Reading a nanobody's interface with glycine cleavage system H protein

A glutamate sits beside an aspartate in a short, acidic loop of the target, the glycine cleavage system H protein from Synechococcus sp. The nanobody faces this loop and the strands and helix nearby.

Target sequence: MALTFPAELRYADSHEYAGPSDEGIKVGISAFAVDQLGDIVFVELPEVGASIEKGSSFGTVESVKAVEEMYAPVSGTVVAANQAVIDTPELLQNDPYQEGWLLKITPADPSQMEQLMDATSYSAKVEGGS

Starting nanobody: QVQLVESGGGLVQAGGSLRLSCTASGYISNFLIMAWYRQAPGKERELVAAIYLSGRTHYADSVKGRFTISRDNTKNTVSLQMDSLKPEDTAVYYCNALYFDDGESPPDFFWGQGTQVTVSS

This is the structural model for those sequences.
């Protein structure tokens, strides 16, 4: 069935998203990225208090097929990292948006949100590229 | 259109206190994040403190324990209580508000014009 891309999120070319949450900007990977990875077995995330820089790796995701770096969609300071996903990577695989969020950050430069794609543009990109 | 208006800046002696206030005008309310940034001459703008719609806060290490951010969502106002001020806190302080509109367009962010804070030794 077709992959979903929540309209409230914004998406990077490298398939990470940023969007609203109760504690700042929620960061994760899109359903397209999860679909490309397959069975996810391991997730590494930065510690609370770490700084992440737009376009630089913030962590890794490992599947039975591959190990991929995840890139920060915007710069900020980590205020939460999802320990549930670290303990149980299947949460990311099953629902990358609700239970499978990865980080919550306070943005260092809120204008970077303007550089991300909306759901319509992102959906067109990943459908057109397949 | 949304306008952010800061007030409360000025000149204060080291060890003193100031309270900055910022009110967002316009029809937008429930900003996800309201925040204070500052920029000293010759330096990059840096986050000082942020407060989320939930009430949770975040502070830069350099101000933790001395500054307190709060917001009044009924007045669309964010405040920064600055205690134990140091000469290093001298900067233009900018109010910022970030709004997500359910994904129809890029998230909106708004800056105030800035208010000068000068801490004399």

Residues are numbered sequentially along each chain, without an antibody numbering scheme. All structures and effects on binding here are computed, and none is measured. Each trial makes its swaps in the best design so far, called the reference, and is compared with it.

1. What does P106G do in the binder's CDR3? Predicted binding is essentially unchanged. The proline only grazes target R10, and so does the glycine. Trading a rigid ring for a flexible backbone seems to matter little at this marginal contact, and the starting design remains the reference.

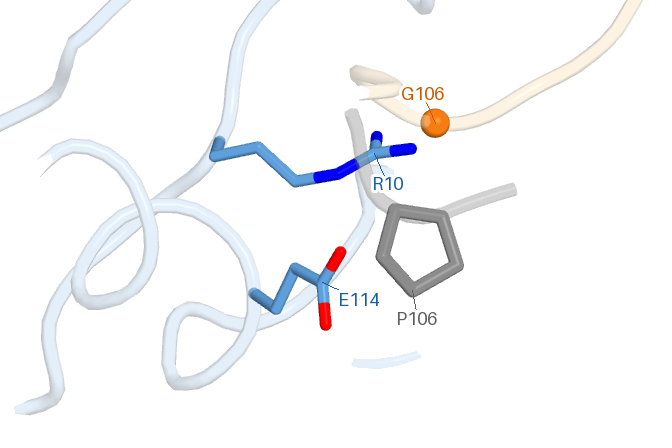
Binder P106G near target R10 and E114, with the old side chain gray, the new one orange and target residues blue. Here and below, any dashes link polar atoms that lie close in one sampled model; a bond that most other predictions lack is treated as absent in the text.

2. How does the binder fare with Y52L in CDR2 and F109Y in CDR3? It scores far below the reference, and the model cannot place it confidently. In the reference, Y52 rests against target E23 and G24 and hydrogen-bonds to target T106, while F109 covers target helix residues P110, S111 and E114. Leucine cannot make that hydrogen bond, and tyrosine adds a hydroxyl at the helix. Either could be responsible.

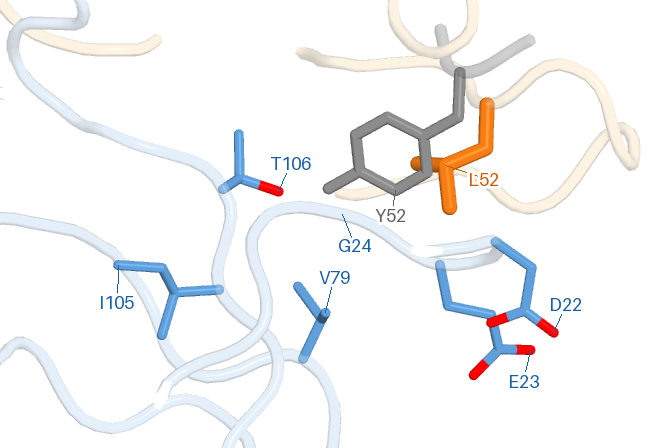
Binder Y52L with target D22, E23, G24, V79 and T106.

3. What if Y52L is paired with I33L in CDR1? Predicted binding is much weaker, again without a reliable pose. Binder I33 normally lies against target I25 and P107, and leucine, though just as hydrophobic, branches differently. The recurrence of Y52L casts suspicion on losing the tyrosine but does not clear I33L.

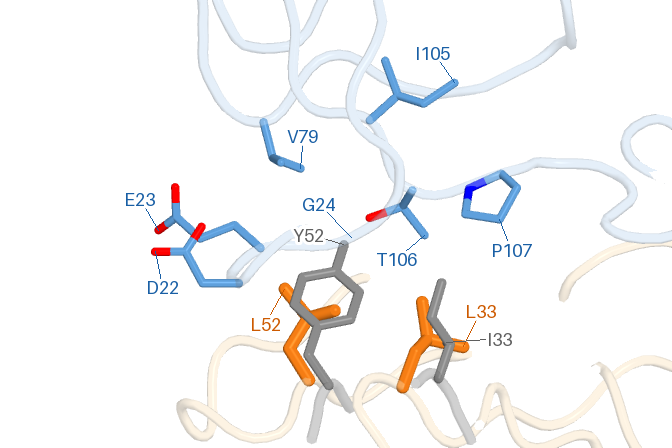
Binder Y52L and I33L with target E23, G24, T106 and P107.

4. And if I33L comes with N96K in CDR3? This variant is far less likely to bind, by the model, and has no dependable pose even with Y52 intact. Binder N96 just brushes target P110, so lysine may bring too much length and charge to a nonpolar spot. The altered shape at binder position 33 is also a possible cause.

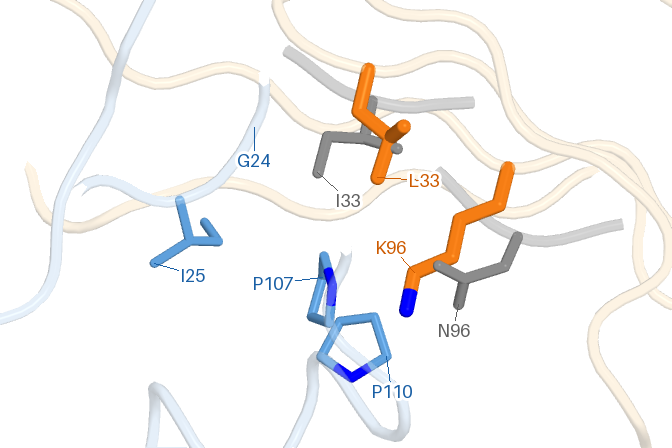
Binder I33L and N96K with target G24, I25, P107 and P110.

5. What comes of L53R in CDR2? Predicted binding is improved, and this design becomes the reference. Neither the leucine nor the arginine holds a steady contact with the target, so direct contacts do not explain the gain. One possibility is that a positive charge suits a loop facing the target's acidic D22 and E23.

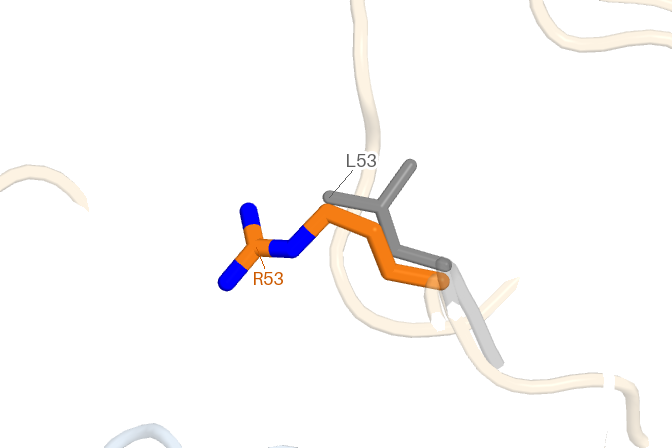
Binder L53R, with no target residue close enough to be drawn.

6. Does D108E in CDR3 make a difference? The variant scores about level with the reference and is not kept. The swap preserves the negative charge while lengthening the side chain, and neither version engages the target steadily. Elsewhere, binder I33 loses its contact with target P107 at no evident cost.

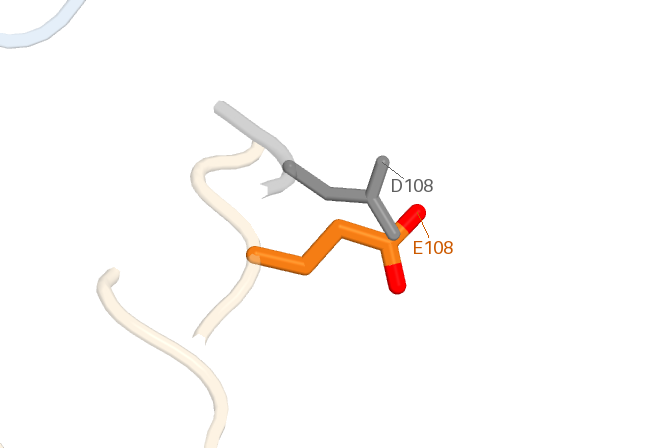
Binder D108E, with no target residue near enough to show.

7. What happens with Y52W and P107V, in CDR2 and CDR3? The result is expected to be a much weaker binder, and its placement is uncertain. Tryptophan is aromatic but bulkier than tyrosine, and lacks the hydroxyl suited to bonding with target T106. Binder P107 hardly touches target R10 in this reference, which points toward Y52W, although replacing a proline could also reshape CDR3.

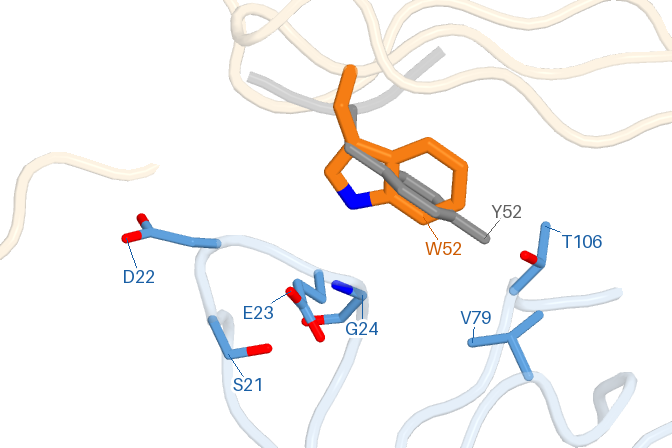
Binder Y52W with target D22, E23, G24, V79 and T106.

8. How do two lysines in CDR2, Y52K and R56K, compare with the reference? They score far below it, with no convincing pose. Binder R56 packs against target E23 and forms a salt bridge with it, a role lysine could plausibly fill. At binder position 52, lysine offers no flat ring to lay against target E23 and G24, which seems the greater loss.

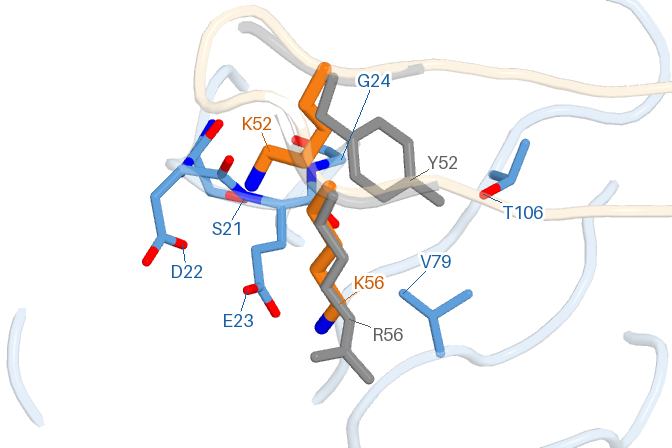
Binder Y52K and R56K, laid onto the earlier design's pose, with target D22, E23, G24 and T106.

9. What follows from I33M in CDR1 and F100Y in CDR3? Predicted binding is stronger, and both swaps enter the reference. Binder Y100 keeps the phenylalanine's contact with target P20 and adds target E8, a polar neighbor that may suit its hydroxyl. Of the isoleucine's partners, target G24, I25 and P107, M33 retains only P107, and binder F109 loses target S111 and E114. The contacts thus explain the gain poorly, and neither swap can claim it alone.

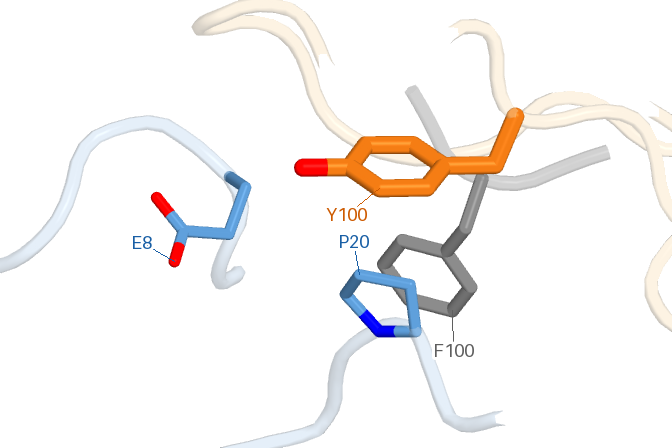
Binder F100Y with target E8 and P20, the old binder laid onto the new pose.

10. Where do R53K in CDR2 and S105L in CDR3 leave the design? Predicted binding is reduced. Lysine, like arginine, only skims target D22. Leucine settles against target A7, where serine lightly touched A7 and E8, but binder P106 loses its hold on target E8. A bulky side chain may displace this stretch of CDR3, though the lysine could contribute too.

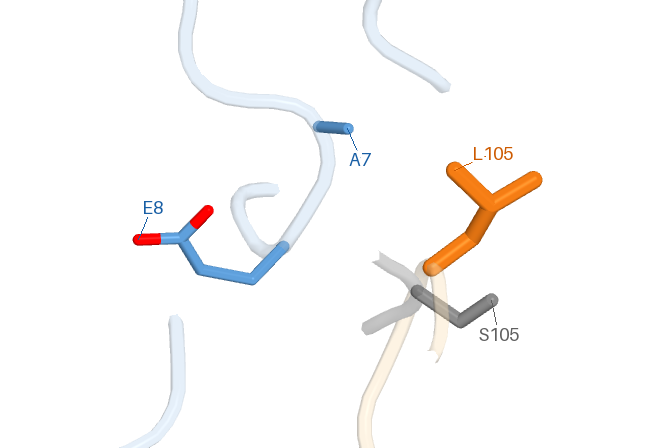
Binder S105L with target A7 and E8.

11. What is the effect of L32K in CDR1 with H58S in CDR2? The pair scores below the reference. Binder K32 leaves target P20 for S21 and gains a salt bridge with D22. Serine scarcely reaches the target strand surface of T77, V79 and T106 that histidine covered. CDR3 contacts also shift: binder L98 gains target P20 and binder P107 gains target E8, while binder P106 loses target E8 and R10. The new salt bridge apparently cannot repay the lost packing.

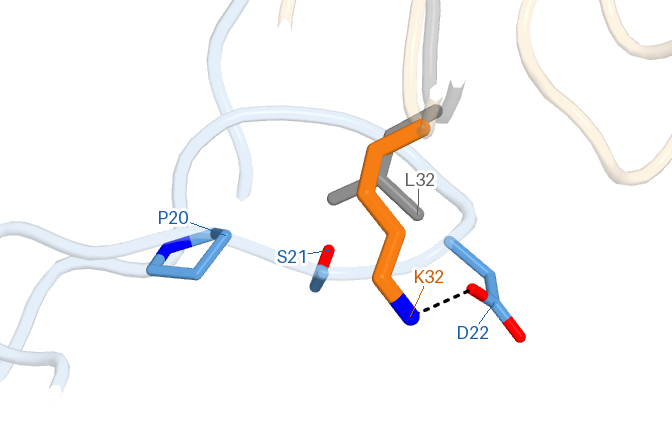
Binder L32K with target P20, S21 and D22.

12. How does CDR3 respond to Y100R and S105D? The design is less likely to bind, by the model. Binder R100 still meets target P20 but loses E8, with no salt bridge despite the opposite charges. D105 gives up the serine's faint contacts with target A7 and E8, perhaps repelled by the glutamate. A new hydrogen bond from binder H58 to target T106 is not enough to compensate.

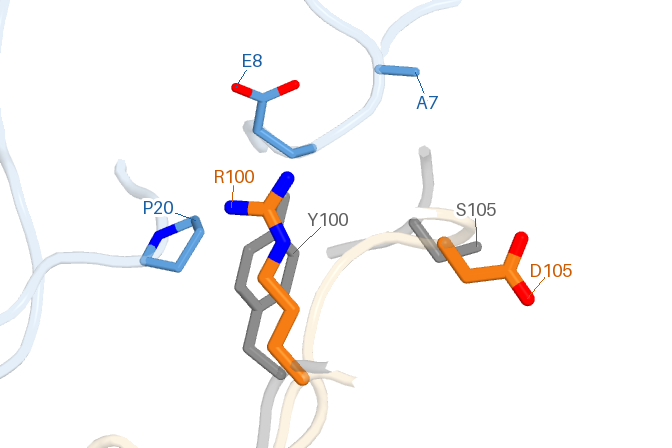
Binder Y100R and S105D with target A7, E8 and P20.

13. What does R56K do by itself? Predicted binding is about the same, so the reference keeps arginine. Lysine reproduces both the packing and the salt bridge with target E23, suggesting that either long, positive side chain serves. This also makes Y52K the likelier cause of the drop in trial 8.

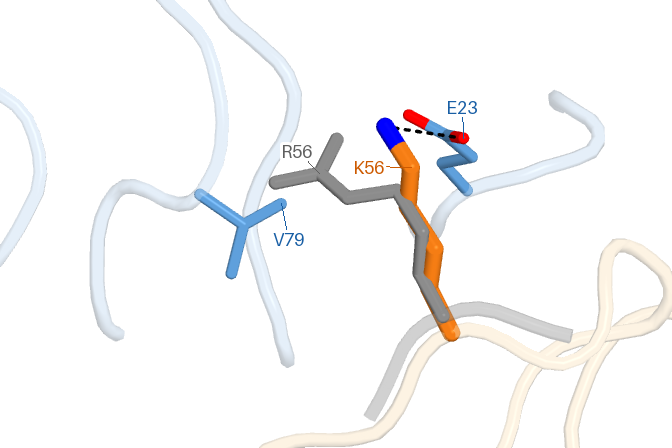
Binder R56K with target E23 and V79.

14. What about tyrosines at both CDR2 arginines, R53Y and R56Y? Predicted binding is far weaker. Binder Y56 lies against target E23 and V79 but cannot form the salt bridge, and Y53 loses the light touch on target D22. Binder P106 also parts from target E8. Given that lysine works at position 56, removing positive charge opposite the acidic loop is a likely cause, though the two swaps cannot be separated.

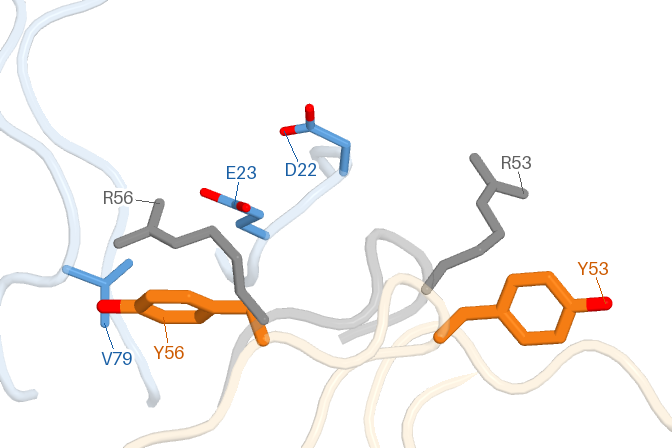
Binder R56Y and R53Y with target D22, E23 and V79.

15. How does P106F play out in CDR3? It is expected to give a weaker binder. In this reference, the proline packs against target E8 and R10. Phenylalanine keeps R10 and reaches target L9 and M113 but gives up E8. Since glycine was tolerated here in the starting design, the ring's bulk is a more plausible problem than the loss of proline's rigidity.

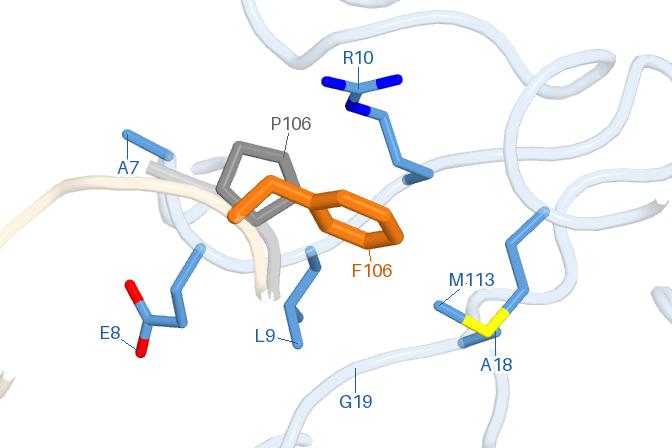
Binder P106F with target E8, L9, R10 and M113.

16. What do Y52N in CDR2 and Y100V in CDR3 bring? The variant scores far below the reference, and no trustworthy pose emerges. Asparagine can hydrogen-bond but is probably too short to cover target E23 and G24 while reaching T106. Valine likewise offers less surface to target E8 and P20. Leucine, tryptophan, lysine and asparagine at binder position 52 have each accompanied a lost pose, always alongside another swap.

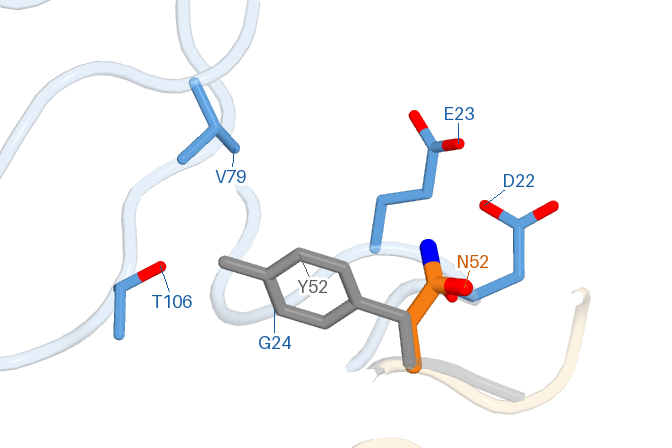
Binder Y52N, laid onto the earlier design's pose, with target E23, G24, V79 and T106.

17. What results from S105G and P107L in CDR3? Predicted binding is improved, and both swaps are kept. Binder L107 extends the proline's packing on target P20 and M113 to G19 and I25. Its backbone hydrogen-bonds to the backbone of target E8 and also to target R10. Unlike proline, leucine has a backbone NH to donate, which may enable the pairing with E8. G105, like serine, only grazes target A7 and E8, but its flexibility may help the loop settle. Binder D108 gains a salt bridge with target R10, and binder N96 and L98 pack on target P110 and P107 respectively, while binder H58 loses target V79.

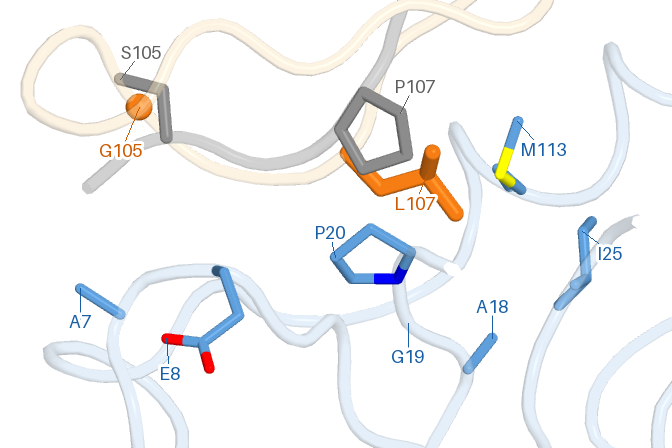
Binder P107L and S105G with target E8, G19, P20, I25 and M113.

The design from trial 17 is the best overall, carrying I33M, L53R, F100Y, S105G and P107L. It scores far above the start, and its interface is predicted with confidence.

Final nanobody: QVQLVESGGGLVQAGGSLRLSCTASGYISNFLMMAWYRQAPGKERELVAAIYRSGRTHYADSVKGRFTISRDNTKNTVSLQMDSLKPEDTAVYYCNALYYDDGEGPLDFFWGQGTQVTVSS

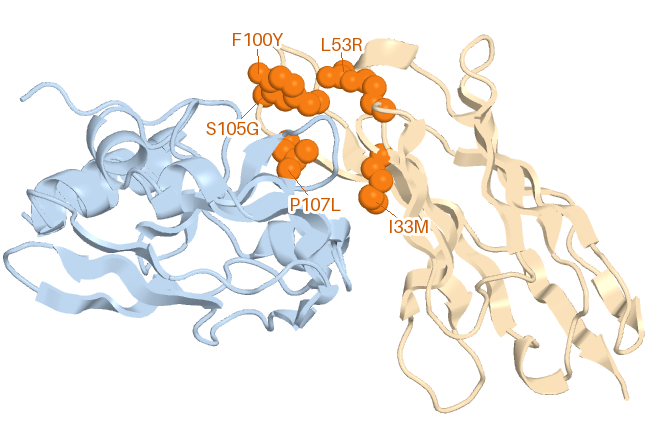
The whole final complex, with the target pale blue, the binder pale orange and side chains that differ from the start as orange spheres.

At the target's acidic loop, the predictions favor tyrosine at binder position 52, packed against target E23 and G24 and hydrogen-bonded to target T106, with positive side chains nearby. Arginine or lysine at binder position 56 pairs with target E23, and binder R53 forms a salt bridge with target D22 in the final model.

On the target's nonpolar patch around P20, I25, P107 and M113, the predictions favor hydrophobic and aromatic cover from binder L32, M33, L98, Y100 and L107. The backbone of binder L107 and the charge of binder D108 engage the adjoining target E8 and R10. Binder Y37, F109 and W111 enclose target P110, with Y37 also bonding to the backbone of target P107.

The predictions argue against replacing binder Y52, stripping the positive charges from CDR2, or placing phenylalanine at binder position 106. Designs with I33L, with L32K plus H58S, or with leucine or aspartate at binder position 105 also score lower, though that evidence comes only from paired swaps.